# Editing an antibody against a bacterial ABM domain-containing protein

The starting design is an antibody Fv that sits across a helix, a loop and a strand of its target, a bacterial ABM domain-containing protein.

Target: MSVLIRFSPPSLTADQYDQAVGRLNEAGVFPADGLDYEICYGSDDNLRVSQVWDTREQLDAFGARLTPILSELGINPGEPEILEVHNVIHRGERG

Starting design: VH: QVQLVQSGAEVKKPGSSVKVSCKASGYNIFSYPIEWVRQAPGQGLEWMGIIDPADDKTDYNQRFKGRVTITADESTSTAYMELSSLRSEDTAVYYCARPFFPGLGALGLWGQGTLVTVSS VL: DIVMTQTPLSLSVTPGQPASISCRSSQSLVYDGDYNLLHWYLQKPGQSPQLLIYEASYRFSGVPDRFSGSGSGTDFTLKISRVEAEDVGVYYCMQSLEGPYTFGQGTKLEIK

Predicted starting complex, target first:
């Protein structure tokens, strides 16, 4: 079952986000199995991140690799929320 | 504030059952599993089982052999652990806990504990 | 079941001195080739357990840097570089590789 995880960190800057992505790339985590897309959005120090995963199990496996990197960078992910995906309409698709 | 708050202490007779509640607040209980751990007086920690509230999947320590039932009610944000056929050796503090991140096994958030005393 | 064995079971330390606690598992705790699903907790007197170290070596939020974890496979170590009075309690290792999840017996740390 496809899921969305929504991160609403208490504080997240573009530099912190870019550092986290860089570390994940260096560790070979990306491209992650089952990750449909990730979107980082918001402004200033209040960025949020949403990801869509093919399965909860793939999200959970990613979490094990993500959390040490966030800790090393001093990033508090907050309390992420997992929601069931009902539908995703990609560019060029009919709804 | 994210927290797990458990029901109060109980005194039970051998052969009866106890049901301990664990109310989650400040986060979506659907997003995290809830695990139960007990500690007999002067003893170490013993894992009892886990529930994933998203699909109600459970896994139990077979040491309890069907005496433990873990449930969750998303509408009240509350998990429950029921232990049946109580014996004196079931006297313990019972904790609920969850990981600090979905899918991890590292238990970053713990309830305050519930003392269950089983005596004649 | 994976058996977790801690040594020593009791430790008495002069304030400011280091402490070291060993945890051994009956089988490898390696996950996905890279990570060890081994976690350390402290239970202070009269309190619930609190997470210190996760995945063998990563400090949980708010944990002082005098705490460190190391090891891989079946052998793991928790170290406190300079013991303080607030470090008194019982330390547990725990595996989360496969159910039933299991704890070590605990190591009681006291101040001399």

Numbering runs sequentially along each chain, not by an antibody scheme. In CDR-H3, heavy-chain Phe101 nestles among target Phe7, Gly63, Leu66, Thr67, Pro77 and Pro80. Heavy-chain Tyr32 and Arg98 engage target Glu79, while light-chain tyrosines line the helix around target Pro68.

All structures and outcomes here are computed predictions, untested by experiment. Each mutant is compared with the working design, the best one so far.

## Heavy-chain F101N and P102T

Problem: How do these CDR-H3 edits alter the interaction?

Solution: The predicted interaction is diminished, and neither edit is kept. Heavy-chain Phe101 fills a largely nonpolar pocket, and Pro102 rests on target Pro80 and Ile82. The mutant cannot be placed reliably, but polar replacements plausibly cost both packing and loop rigidity.

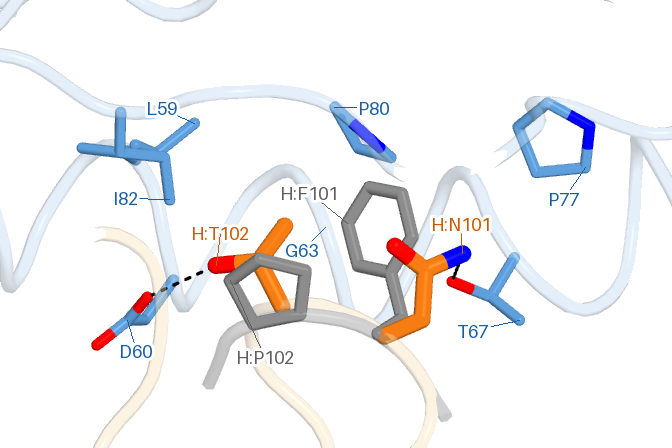
Heavy-chain F101N and P102T near target Thr67, Pro80 and Ile82, with old side chains gray, new ones orange and target residues blue. Dashes in these pictures mark polar contacts in a single prediction; a bond that most other predictions lack is treated as absent in the text.

## Heavy-chain Y32R and L104D

Problem: Does binding go up, go down or stay flat?

Solution: Sharply down in the prediction, so the pair is dropped. Beforehand, heavy-chain Tyr32 hydrogen-bonds to target Glu79, and heavy-chain Leu104 covers target Ala64 and Thr67. No dependable pose emerges afterward. Burying aspartate's charge could be costly, though either edit may be responsible.

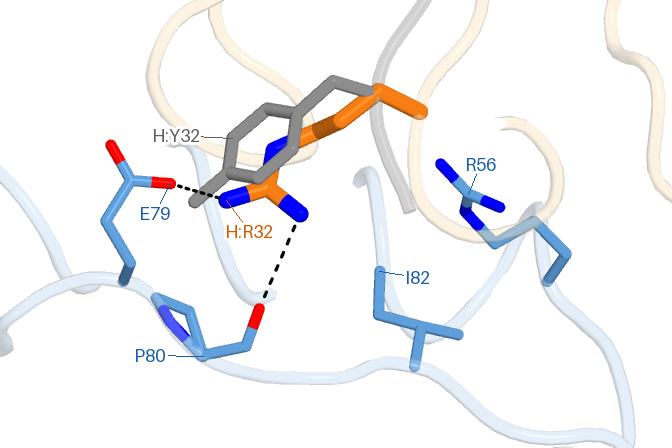
Heavy-chain Y32R with target Arg56, Glu79, Pro80 and Ile82.

## Heavy-chain A54F

Problem: Is this CDR-H2 edit beneficial, detrimental or neutral?

Solution: Beneficial, as modelled, and it joins the working design. Alanine only grazes target Arg56, whereas phenylalanine spreads over target Met1, Val3, Ile82, Leu83 and Glu84. Covering this mostly hydrophobic strand surface apparently outweighs a lost backbone hydrogen bond from heavy-chain Ser31 to target Arg56.

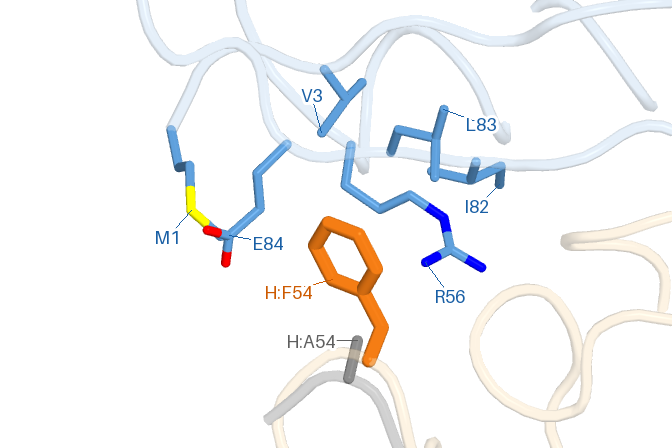
Heavy-chain A54F with target Val3, Arg56, Ile82 and Leu83.

## Heavy-chain F101H and L104N

Problem: Should these edits enhance or reduce affinity?

Solution: They are expected to reduce it greatly and are discarded. Polar side chains replace the phenylalanine beside target Phe7 and the leucine on target Ala64 and Thr67. Lost hydrophobic packing is a likely cause, but there is no trustworthy pose to confirm it.

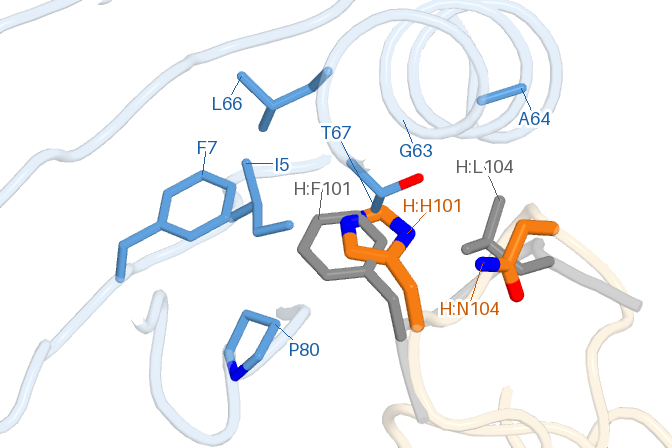
Heavy-chain F101H and L104N with target Phe7, Ala64 and Thr67.

## Light-chain Y31F

Problem: What does this CDR-L1 edit do to the interaction?

Solution: The modelled interaction is essentially unaltered, so tyrosine stays. It merely brushes target Ala61, and phenylalanine finds no lasting contact, suggesting that the hydroxyl contributes little.

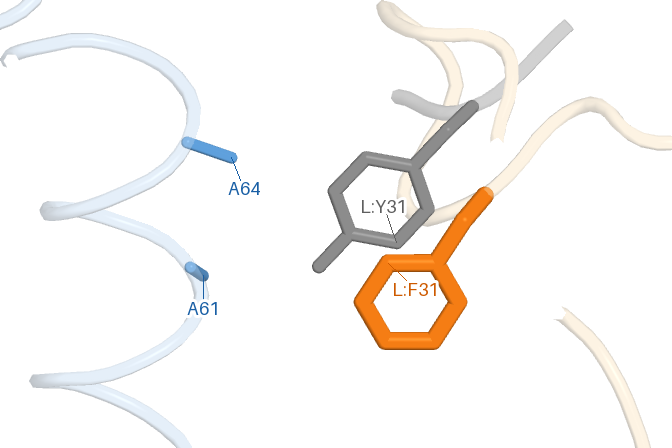
Light-chain Y31F with target Ala61 and Ala64.

## Heavy-chain L104R and light-chain Y58K

Problem: Up, down or flat for binding?

Solution: Predicted binding goes down, and both edits are left behind. The arginine keeps leucine's contact with target Ala64 but loses Thr67, while the lysine touches target Pro68 as tyrosine does. Hydrogen bonds from heavy-chain Tyr32 to target Glu79 and from light-chain Tyr54 to the target Thr67 backbone disappear. The new charges may unsettle the fit along the helix.

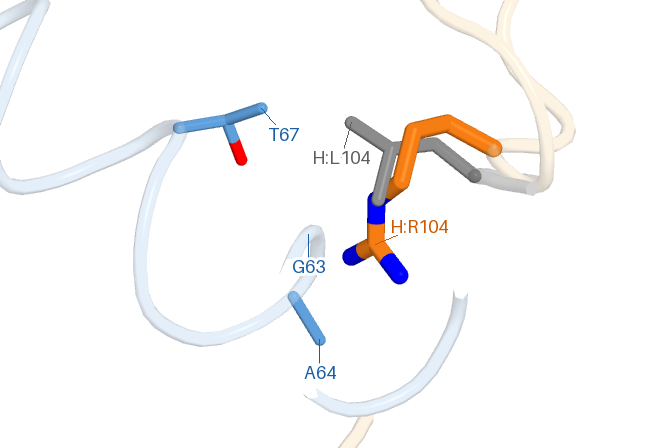
Heavy-chain L104R with target Gly63, Ala64 and Thr67.

## Heavy-chain F54Y

Problem: Which label fits: beneficial, detrimental or neutral?

Solution: Detrimental in the prediction, so phenylalanine remains. Of the patch that phenylalanine covers, tyrosine retains only target Val3. Its hydroxyl may be hard to accommodate there, pushing the ring off target Ile82 and Leu83.

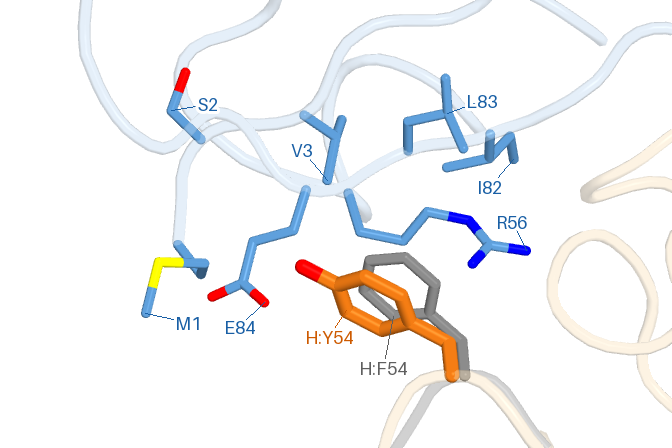
Heavy-chain F54Y with target Val3, Ile82, Leu83 and Glu84.

## Heavy-chain F30R and light-chain E55D

Problem: Is this pair expected to enhance or reduce affinity?

Solution: It is expected to enhance it, and both edits are carried forward. Heavy-chain Phe30 hardly reaches target Ile82, whereas arginine forms a salt bridge with target Glu84. Light-chain Glu55 skims target Ala64, Thr67 and Pro68, and the shorter aspartate holds no steady contact. Heavy-chain Tyr32 loses a hydrogen bond to the target Pro80 backbone. The salt bridge is an appealing explanation, but neither edit is tested alone.

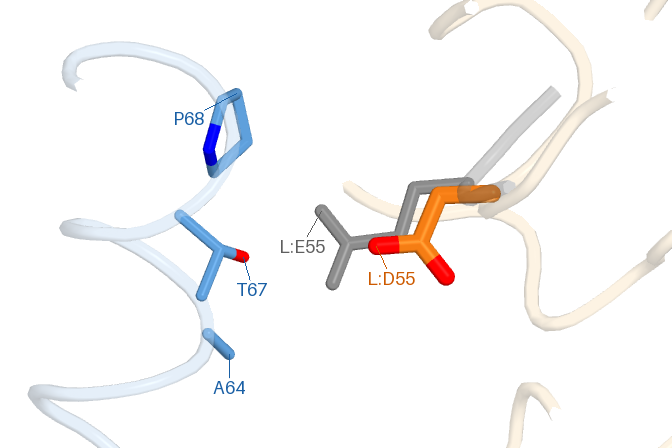
Light-chain E55D with target Ala64, Thr67 and Pro68.

## Heavy-chain F54V

Problem: Does binding rise, fall or hold level?

Solution: Computed binding falls steeply, and the edit is rejected. Valine leaves target Val3, Ile82, Leu83 and Glu84 for Arg56, which loses its salt bridge with heavy-chain Asp52. Although hydrophobic, valine is probably too short to span the patch.

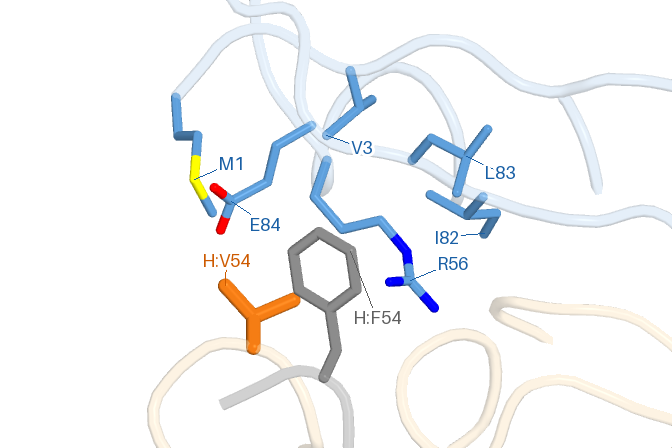
Heavy-chain F54V with target Val3, Arg56, Ile82 and Leu83.

## Light-chain Y35L

Problem: Is this CDR-L1 edit beneficial, detrimental or neutral?

Solution: It is predicted to be beneficial and enters the working design. Tyrosine lies against target Arg65 and hydrogen-bonds to it. Leucine gives up that bond but touches both target Ala64 and Arg65. The arginine also gains a backbone hydrogen bond from light-chain Asp32 and a salt bridge with light-chain Asp34, so the smaller side chain may let this acidic loop settle closer.

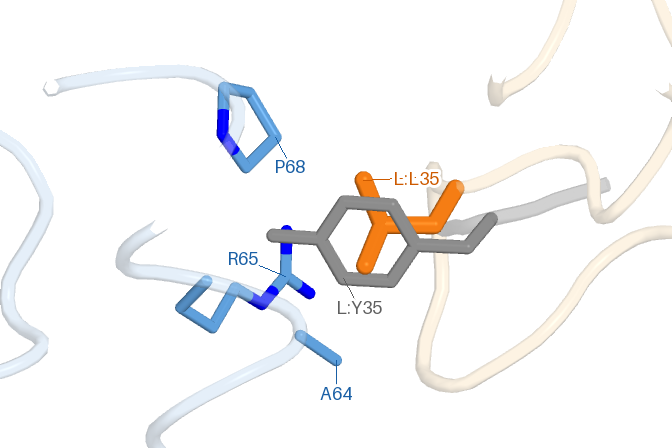
Light-chain Y35L with target Ala64, Arg65 and Pro68.

## Heavy-chain F54W

Problem: Should tryptophan enhance or reduce affinity?

Solution: It is expected to do neither, so phenylalanine stays. Both rings cover target Val3, Ile82, Leu83 and Glu84, which suggests room for a larger aromatic group. Nearby polar contacts shift, including loss of the salt bridge from heavy-chain Asp52 to target Arg56, with little net effect.

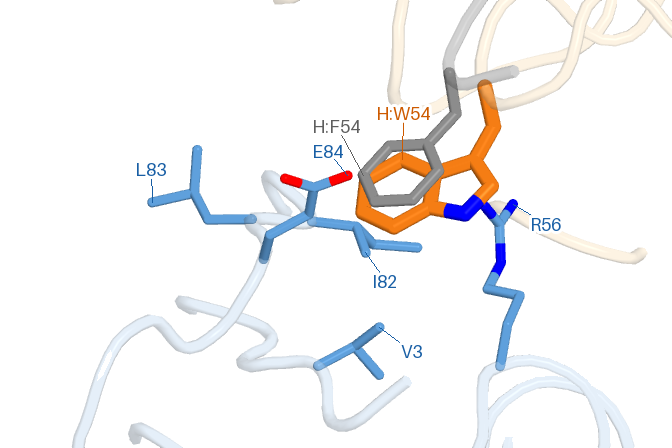
Heavy-chain F54W with target Val3, Ile82, Leu83 and Glu84.

## Heavy-chain F54N

Problem: How does asparagine alter the interaction?

Solution: The computed interaction weakens, and the edit is set aside. Like valine, asparagine trades the strand patch for target Arg56, and the heavy-chain Asp52 salt bridge breaks. A small polar side chain seems unable to replace the ring's broad nonpolar face.

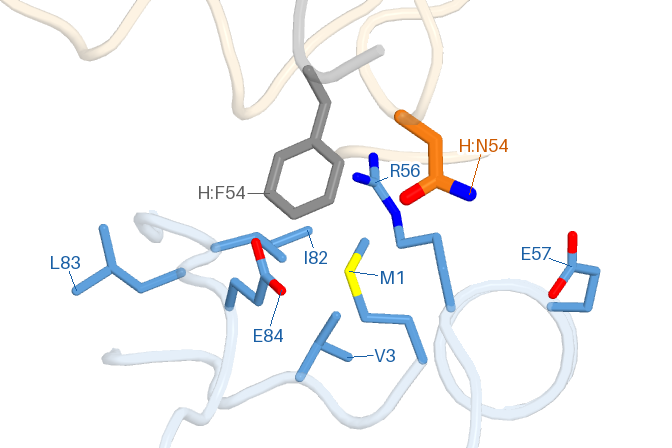
Heavy-chain F54N with target Val3, Arg56, Ile82 and Leu83.

## Heavy-chain S31R and L104V

Problem: Is binding up, down or flat?

Solution: Down, as modelled, so neither is kept. Heavy-chain Ser31 hydrogen-bonds to the target Ile82 backbone. Arginine instead bonds to target Arg56 and the Pro80 backbone and forms a salt bridge with target Glu81, which loses contact with heavy-chain Asn28. Valine keeps target Thr67 but loses Ala64. Either disruption could outweigh the new bonds.

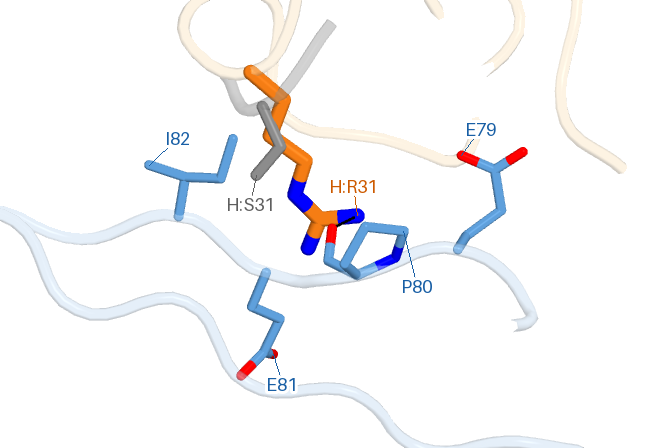
Heavy-chain S31R with target Pro80, Glu81 and Ile82.

## Heavy-chain S31N

Problem: Beneficial, detrimental or neutral?

Solution: Detrimental by prediction, and serine remains. Asparagine still touches target Ile82 and gains a backbone hydrogen bond to target Arg56, but serine's bond to the Ile82 backbone is gone. Heavy-chain Asn28 again lets go of target Glu81. Both replacements suggest that a small residue fits best against this strand.

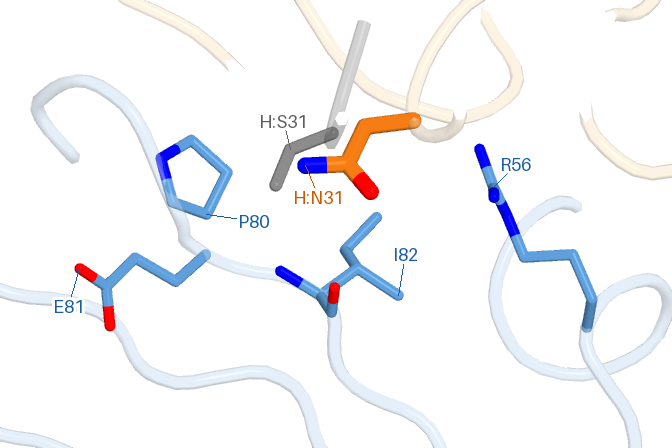
Heavy-chain S31N with target Arg56, Glu81 and Ile82.

## Light-chain Y58N

Problem: Is this CDR-L2 edit likely to enhance or reduce affinity?

Solution: Neither is expected, and the working design is unchanged. Tyrosine leans on target Pro68 and Glu72, while asparagine reaches only Pro68. The extra contact appears dispensable.

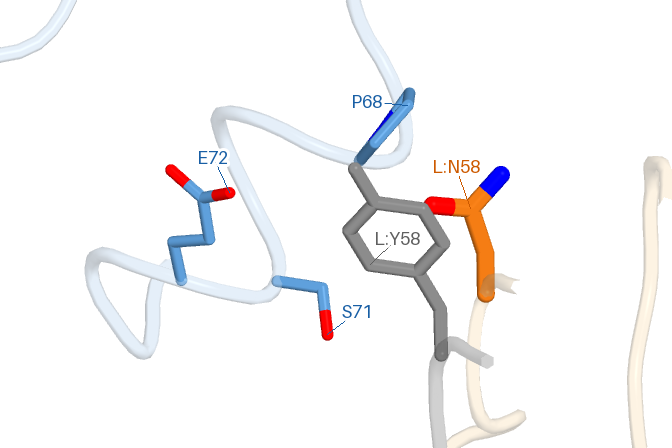
Light-chain Y58N with target Pro68, Ser71 and Glu72.

## Heavy-chain F100V

Problem: How does this CDR-H3 edit change the interaction?

Solution: The predicted interaction is diminished, so phenylalanine is retained. Its ring rests on target Thr67, whereas valine makes no stable contact. Heavy-chain Phe101 also loses target Pro77, hinting that the ring helps position its neighbour.

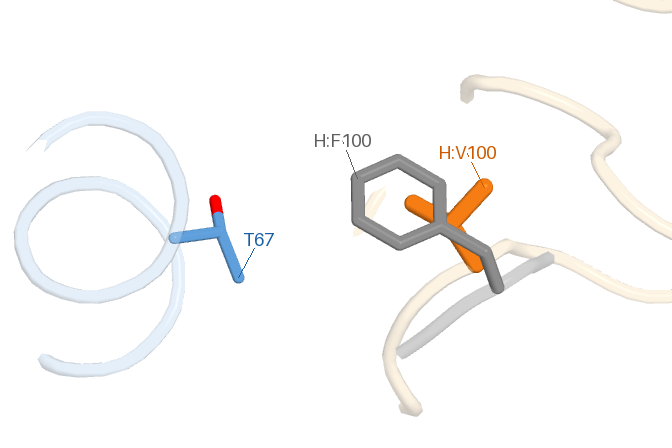
Heavy-chain F100V with target Thr67.

## The final design

The best design carries heavy-chain F30R and A54F with light-chain Y35L and E55D. It is predicted to be far better than the start, with a confidently modelled interface.

Final design: VH: QVQLVQSGAEVKKPGSSVKVSCKASGYNIRSYPIEWVRQAPGQGLEWMGIIDPFDDKTDYNQRFKGRVTITADESTSTAYMELSSLRSEDTAVYYCARPFFPGLGALGLWGQGTLVTVSS VL: DIVMTQTPLSLSVTPGQPASISCRSSQSLVYDGDLNLLHWYLQKPGQSPQLLIYDASYRFSGVPDRFSGSGSGTDFTLKISRVEAEDVGVYYCMQSLEGPYTFGQGTKLEIK

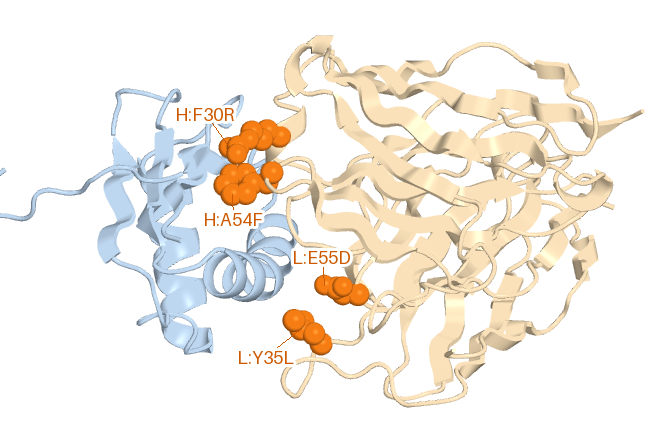
The final complex, with the target pale blue, the binder pale orange and side chains that differ from the start as orange spheres.

## What this target wants

The predictions favor a hydrophobic CDR-H3: heavy-chain Phe101 in the pocket by target Phe7, flanked by heavy-chain Phe100, Pro102 and Leu104. Of these, only Phe100 is tested alone. At heavy-chain position 54, they favor phenylalanine or tryptophan over the surface formed by target Val3, Ile82 and Leu83.

Around that core, the favored design matches charges. Heavy-chain Arg98, Arg30 and Asp52 meet target Glu79, Glu84 and Arg56, respectively, while light-chain Asp32 and Asp34 meet target Arg65, with leucine preferred to tyrosine at light-chain position 35. Heavy-chain position 31 does best as a small serine bonded to the target backbone. Light-chain positions 31 and 58 tolerate phenylalanine and asparagine, respectively.

The predictions argue against polar or charged replacements in the CDR-H3 core, larger residues at heavy-chain position 31, and tyrosine or small side chains at heavy-chain position 54.